The target is a bacterial tetratricopeptide repeat protein, or possibly one domain of it.

Target sequence: MSQSISTTQDDLAQKSTLELAQLLAEKCAIAPNDWHRLKANRKAQANQHITAALVYLESGQTQEALAHLQQAVGWLDRSVSPLPCPTHGTH

Starting nanobody, numbered sequentially along the chain, as is the target: QVQLQESGGGLVQPGGSLRLSCAASGSSFIPFYMGWYRQPPGKQREWVATIGLGGGAAYADSVKGRFAISRDNAKNTVYLQMNDLKPEDTAVYYCNADDGRSESWGQGTQVTVSS

A model of the two together, with the target as the first chain:
Amino acid sequence: MSQSISTTQDDLAQKSTLELAQLLAEKCAIAPNDWHRLKANRKAQANQHITAALVYLESGQTQEALAHLQQAVGWLDRSVSPLPCPTHGTH
Amino acid sequence: QVQLQESGGGLVQPGGSLRLSCAASGSSFIPFYMGWYRQPPGKQREWVATIGLGGGAAYADSVKGRFAISRDNAKNTVYLQMNDLKPEDTAVYYCNADDGRSESWGQGTQVTVSS
Repeated sequence: MSQSISTTQDDLAQKSTLELAQLLAEKCAIAPNDWHRLKANRKAQANQHITAALVYLESGQTQEALAHLQQAVGWLDRSVSPLPCPTHGTH
Repeated sequence: QVQLQESGGGLVQPGGSLRLSCAASGSSFIPFYMGWYRQPPGKQREWVATIGLGGGAAYADSVKGRFAISRDNAKNTVYLQMNDLKPEDTAVYYCNADDGRSESWGQGTQVTVSS
């Protein structure tokens, strides 16, 4: 009976804030296979930046965290806009 | 626009290794996806590997298990460790960065695998 205590809660207690932030950032990162579809999606972009910022903040990299937060704001307030297709940089 | 500079190419024997680097510079660039493409002689450019900001990576089937992509976000640099190189890996390797607004390409670095 006592061994049926949730292992999910024990796992959270054993993880540092940085480790939890890294797991969340991995989950929110736009996967390579989804990039074409999601790179213009404002929520997906904002989530990716917010979670990256948290990882940088927890690892003591405050300037990088700030840069990511500014990008997240830009996706949400629409001051950042996607382009419809890549340019031909090598031809 | 961000500028991308590749380095680390060269001539290597089959079975050898090379490590490519791609440094991003320019104002306020934070690349989301950085990756590598290659153009073999007389062929179209083909995708090799991509790494996202969180470290998730994907590889073309032809290089899986032999190549490893990584990034150092503090230096805005992406690396491609190429092991067990084969003659068919001979190509100009191009670095790419895509932040969802724009896409940037380096000028390329030559990798030649020949005995």

Every structure and every change in binding described here is a computational prediction, and none has been confirmed by measurement.

## Trial 1: position 56

We begin in the binder's CDR2, with G to R at position 56. The variant's predicted affinity for the target decreases. A flexible glycine gives way to a long, positively charged side chain, but neither version settles into a reliable pose, so we cannot point to a contact as the cause. The starting design remains our reference, the best design so far and the one on which the next replacement is made.

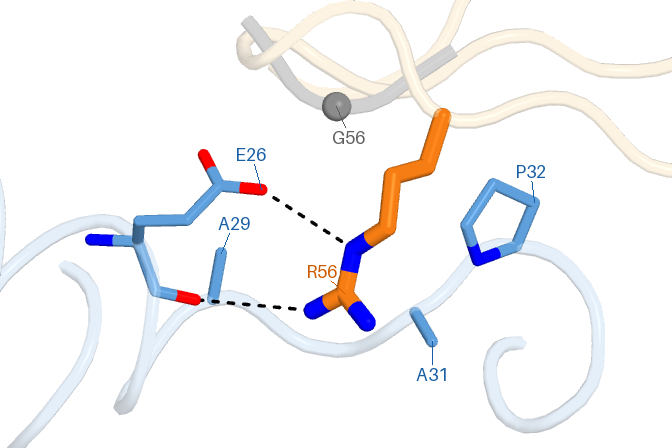
G to R at position 56 beside target E26, A29, A31 and P32, with the old side chain in gray, the new one in orange and target residues in blue. Throughout, dashed lines are the polar contacts of just the one model drawn; a bond that most other predictions lack is treated as absent in the text.

## Trial 2: position 50

If we make T to F at position 50, also in CDR2, binding to the target is likely to be poorer. Phenylalanine needs much more room than threonine and lacks its hydroxyl. With the pose uncertain both before and after, we cannot tell whether either difference matters. We keep T50.

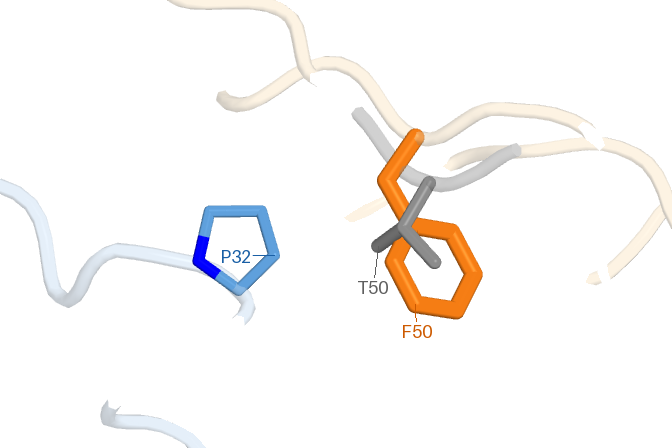
T to F at position 50, shown with target P32.

## Trial 3: position 53

Taken alone, the variant with L to I at position 53, in CDR2, may well bind the target less tightly than the reference. The replacement preserves size and hydrophobicity while moving the branch closer to the backbone. Again, there is no trustworthy pose to explain the result, and L53 stays.

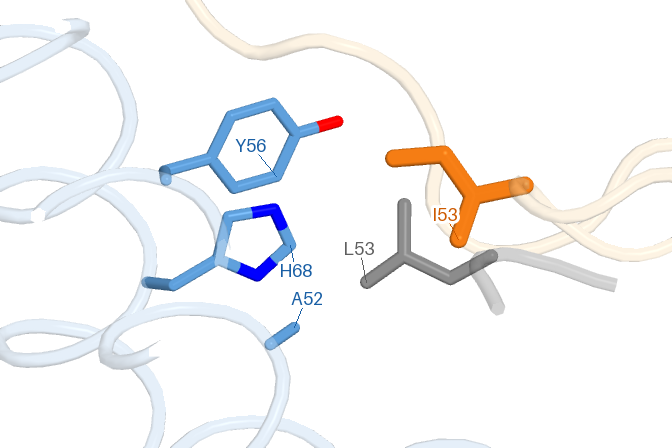
L to I at position 53, shown with target A52, Y56 and H68.

## Trial 4: position 101

Consider R to Y at position 101, in CDR3. Relative to the reference, predicted affinity is neither raised nor lowered. Trading a positive charge for an aromatic ring leaves the binder's placement unresolved, so the reference is unchanged.

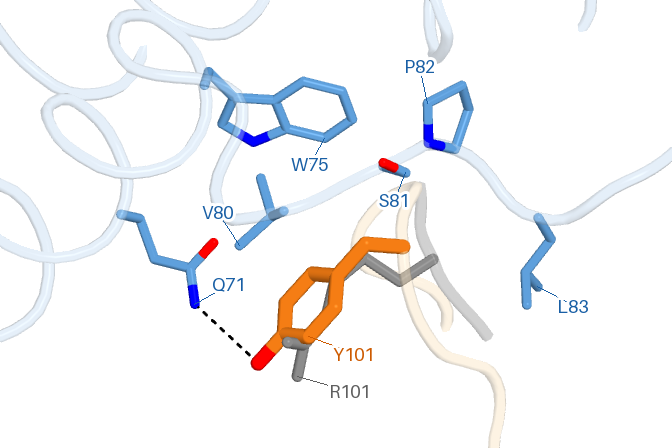
R to Y at position 101, shown with target Q71, W75, V80, S81, P82 and L83.

## Trial 5: position 54

Back in CDR2, we make G to F at position 54. The variant's computed affinity for the target increases.

With glycine here, the binder has no dependable pose. With phenylalanine it has one, and the ring rests against target A25 and A52. These helical alanines have only methyl side chains, so they plausibly leave a shallow hydrophobic surface that a large ring can cover, anchoring the loop. The F54 variant becomes the reference.

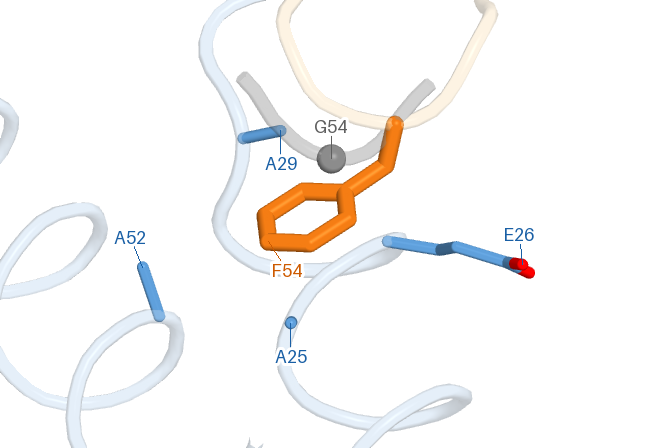
G to F at position 54, shown with target A25, E26, A29 and A52.

## Trial 6: position 101

If we make R to Y at position 101, now with F54 in place, binding is likely to be comparable.

The arginine lies against target V80. The tyrosine keeps that contact, adds packing with Q71 and W75, and forms a hydrogen bond to Q71. Elsewhere, binder Y33 leaves target P32 to pack against and hydrogen-bond with target Q48. Notice that the added contacts bring no clear predicted gain. We keep R101.

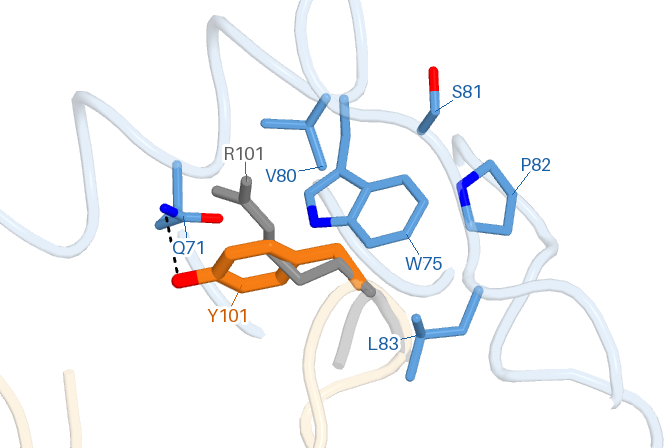
R to Y at position 101 in the F54 design, shown with target Q71, W75, V80, S81, P82 and L83.

## Trial 7: position 58

Taken alone, the variant with A to V at position 58, in CDR2, may well bind as tightly as the reference.

The alanine only grazes target P32 and N33. The larger valine sits against the P32 ring, and binder F29 picks up a contact with target A67. A nonpolar side chain suits a proline neighbour, but the extra packing seems to count for little. A58 stays.

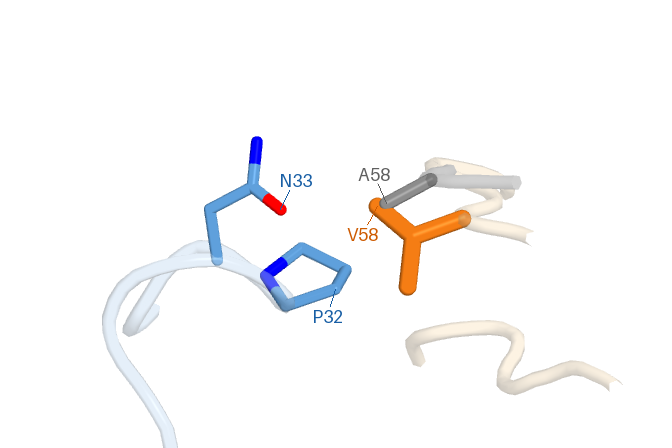
A to V at position 58, shown with target P32 and N33.

## Trial 8: position 100

Consider G to F at position 100, in CDR3. Relative to the reference, predicted affinity is sharply lowered.

The glycine's backbone forms a hydrogen bond with the backbone of L83, in a target loop. With phenylalanine, the binder no longer has a reliable pose. Glycine permits close approach and backbone angles that other residues disfavor, so the ring may crowd the interface or distort CDR3. We keep G100.

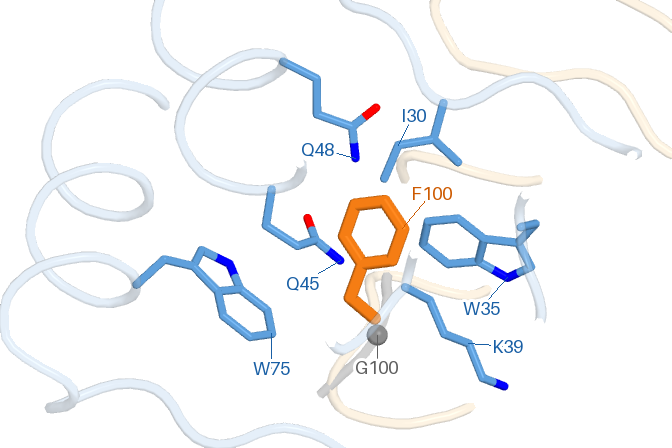
G to F at position 100, laid onto the earlier design's pose, with target I30, W35, K39, Q45, Q48 and W75.

## Trial 9: position 99

Next door in CDR3, we make D to V at position 99. The variant's modelled affinity for the target decreases.

The aspartate uses its backbone to hydrogen-bond with target Q45, and with valine the pose becomes uncertain. Valine has the same backbone groups, so that bond alone does not explain the result. Perhaps a branched, nonpolar side chain disfavors the loop shape that presents them. D99 stays.

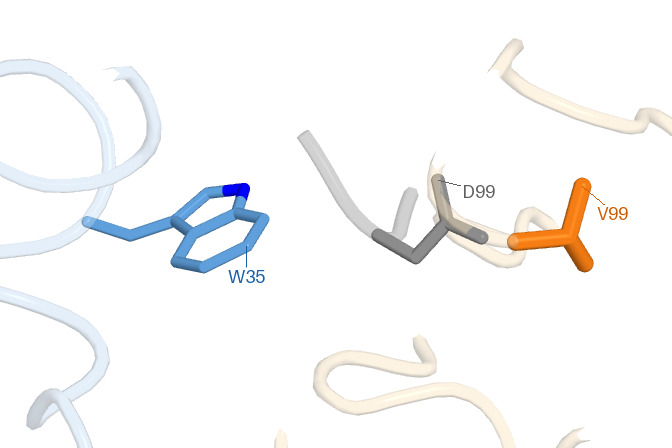
D to V at position 99, laid onto the earlier design's pose, with target W35.

## Trial 10: position 58

If we make A to I at position 58, binding is likely to be comparable.

Where alanine brushes target P32 and N33, isoleucine packs against P32, just as valine does. Together, these variants suggest that this part of CDR2 has room for a larger aliphatic group but gains little from it. The reference keeps its alanine.

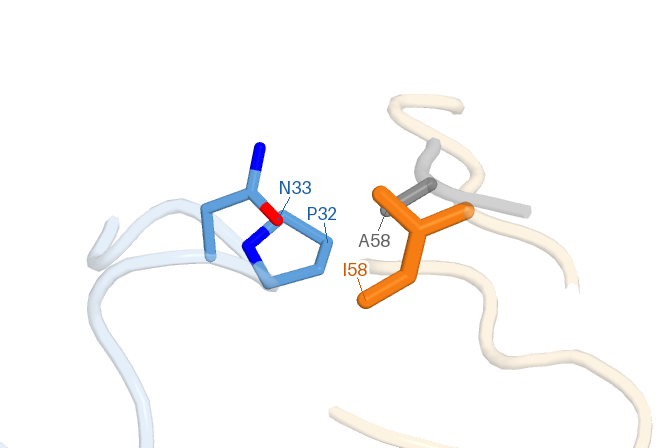
A to I at position 58, shown with target P32 and N33.

## Trial 11: position 29

Taken alone, the variant with F to M at position 29, in CDR1, may well bind as tightly as the reference.

The phenylalanine makes only glancing contact with target H68. Methionine, being more flexible, settles against H49, A67, H68 and Q71. Binder Y33 also gives up target P32 for a hydrogen bond to Q48. The contacts do not tell us why this broader fit brings no predicted benefit. We keep F29.

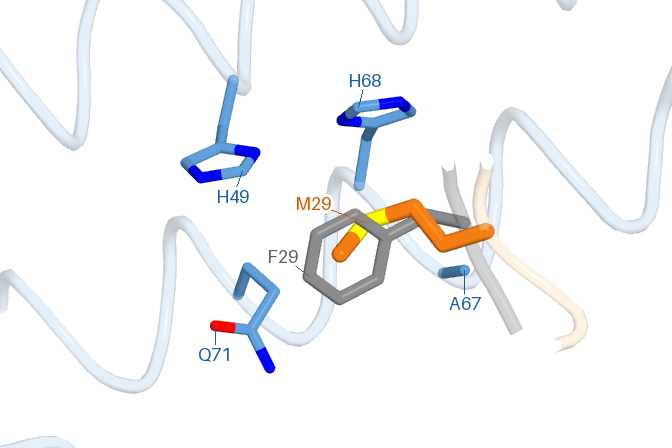
F to M at position 29, shown with target H49, A67, H68 and Q71.

## Trial 12: position 98

Consider D to E at position 98, in CDR3. Relative to the reference, computed affinity is neither raised nor lowered.

The aspartate packs against target W35, hydrogen-bonds to it, and forms a salt bridge with target K39. Glutamate, longer by a methylene, keeps the W35 interactions but loses the salt bridge, while binder F29 gains contact with target A67. We might infer that the salt bridge is dispensable, although the new packing could be compensating. D98 stays.

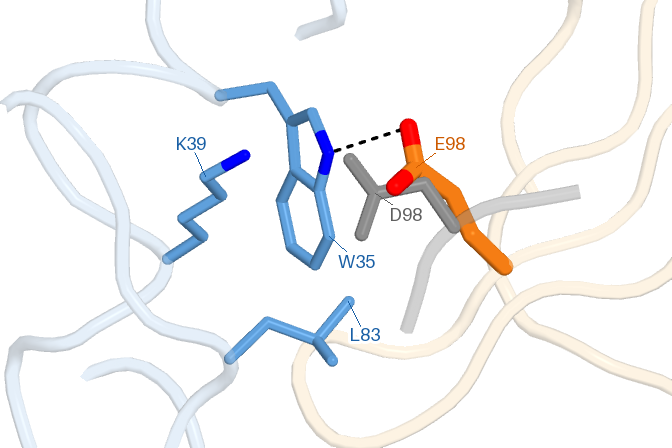
D to E at position 98, shown with target W35, K39 and L83.

## Trial 13: position 102

Further along CDR3, we make S to I at position 102. The variant's predicted affinity for the target increases.

The serine is only just in touch with target L83, and the isoleucine holds no consistent target contact in this comparison. The gains appear elsewhere: binder P31 meets target Q71, and binder Y33 moves from target P32 to pack against and hydrogen-bond with Q48. We have seen that Y33 shift without any benefit, so it is not a sufficient explanation. The branched isoleucine may act indirectly, by steadying CDR3. This variant, carrying F54 and I102, becomes the reference.

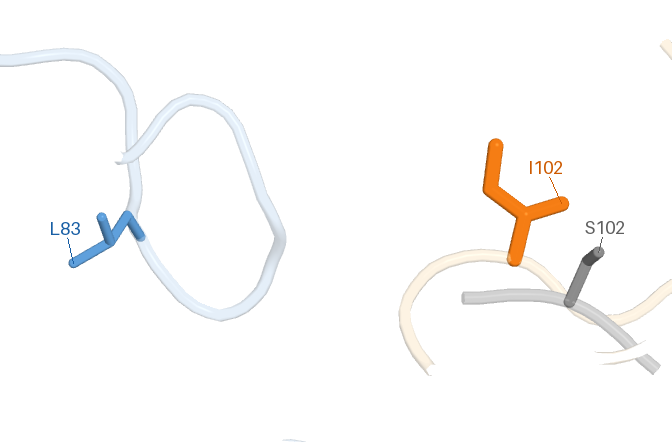
S to I at position 102, shown with target L83.

## Trial 14: position 54

If we make F to V at position 54, binding is likely to be poorer.

In the current reference, the ring spans target A25, A52 and Y56. Valine keeps A52 and touches V55, but loses A25 and Y56. Binder T50 also comes off target P32, and binder D99 loses a hydrogen bond to target Q71. Since phenylalanine is favored over both glycine and valine, this patch probably needs a side chain with reach and breadth as well as hydrophobicity. We keep F54.

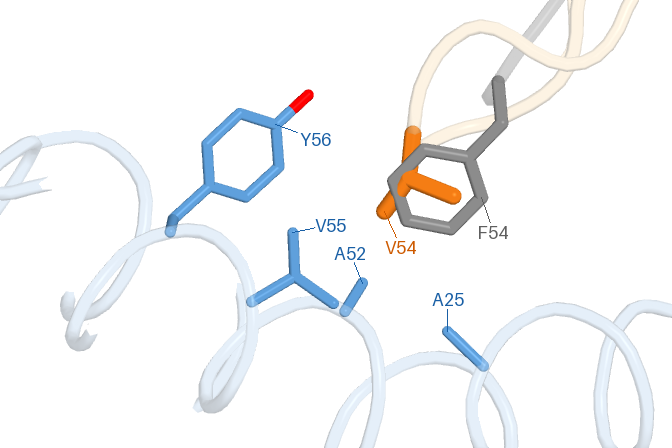
F to V at position 54, shown with target A25, A52, V55 and Y56.

## Trial 15: position 31

Taken alone, the variant with P to I at position 31, in CDR1, may well bind far more tightly than the reference.

The proline touches only target Q71. Isoleucine keeps that contact and extends to H49 and A67, while the hydrogen bond from binder D99 to Q71 is lost. A branched hydrocarbon suits the alanine methyl and the face of a histidine ring, so it probably fills space that proline leaves open. Removing proline's backbone constraint may also help CDR1 fit. I31 joins F54 and I102 in the new reference.

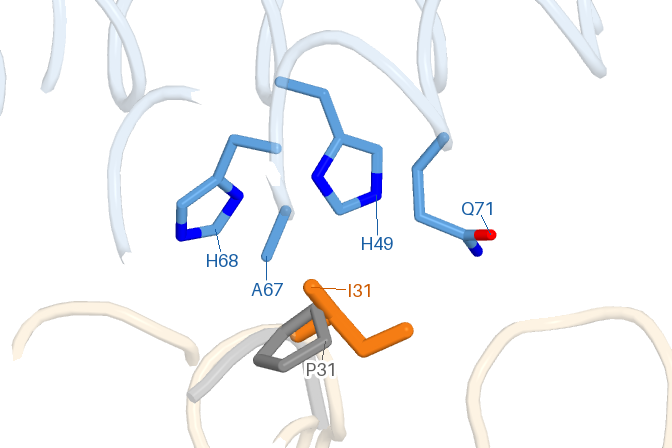
P to I at position 31, shown with target H49, A67, H68 and Q71.

## Trial 16: position 31

Consider I to V at position 31. Relative to the reference, expected affinity is neither raised nor lowered.

Valine retains isoleucine's contacts with target H49, A67 and Q71 and also touches H68, and binder D99 regains its hydrogen bond to Q71. The site appears to accept either branched aliphatic residue, so isoleucine's extra carbon is probably not what sets it apart from proline. The reference keeps I31.

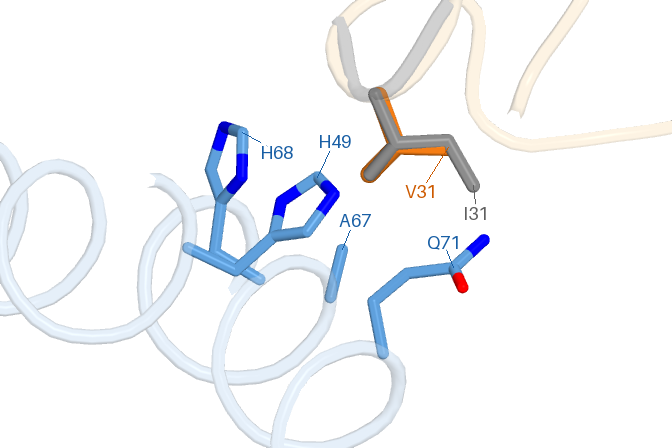
I to V at position 31, shown with target H49, A67, H68 and Q71.

## Trial 17: position 50

In CDR2, we make T to G at position 50. The variant's predicted affinity for the target decreases steeply.

The threonine packs against target P32, which glycine hardly reaches. CDR1 rearranges too: binder I30 loses target E64, and binder I31 loses target H49 and A67, while binder F32 gains contacts with target W35, Q48 and H49. Threonine may therefore help hold the whole binding face in register. Phenylalanine also fares worse here, albeit in a design without a reliable pose, which suggests that a compact side chain fits best. T50 stays.

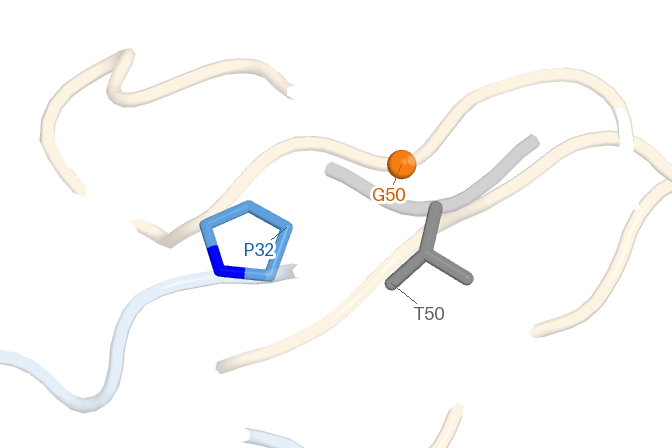
T to G at position 50, shown with target P32.

## The design and its target

The best design overall carries P to I at position 31, G to F at position 54 and S to I at position 102. It is predicted to bind far better than the starting nanobody, and its interface is modelled with confidence.

Final sequence: QVQLQESGGGLVQPGGSLRLSCAASGSSFIIFYMGWYRQPPGKQREWVATIGLFGGAAYADSVKGRFAISRDNAKNTVYLQMNDLKPEDTAVYYCNADDGRIESWGQGTQVTVSS

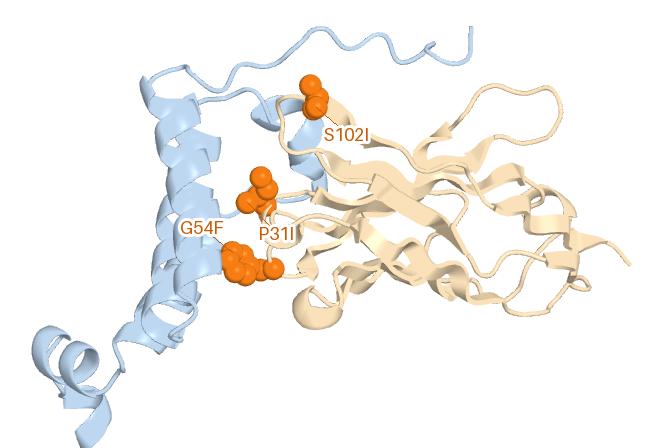
The whole final complex, with the target in pale blue, the binder in pale orange and the side chains that differ from the start as orange spheres.

So what does this target want from a binder? The predictions favor nonpolar side chains of the right shape on its helices: a broad ring at binder position 54 over target A25 and A52, and isoleucine or valine at binder position 31 against target H49, A67 and Q71. They also favor a compact threonine at binder position 50, against target P32. Around these, binder I30 lies against target Y56, E64 and H68, binder L53 meets target Q48, and binder Y33 packs against target I30, W35 and Q48, with hydrogen bonds to Q48 and the I30 backbone. Binder I30 and Y33 are never varied, so their preferences remain open.

In CDR3, the predictions favor keeping D99, whose backbone bonds to target Q45, and the small G100. Either acidic residue serves at position 98, against target W35. Binder R101 lies along target V80 and S81 and pairs its backbone with that of L83. Isoleucine is favored over serine at position 102 and does rest against target L83 in the final model, though its benefit may be indirect.

The replacements to avoid, on these predictions, are those that strip the side chain from position 50, shrink the ring at 54, or put valine at 99 or a bulky ring at 100. Phenylalanine at 50, isoleucine at 53 and arginine at 56 are also disfavored, though only in a binder with no settled pose. And at positions 29, 58 and 101, the replacements we have seen add contact without adding predicted affinity.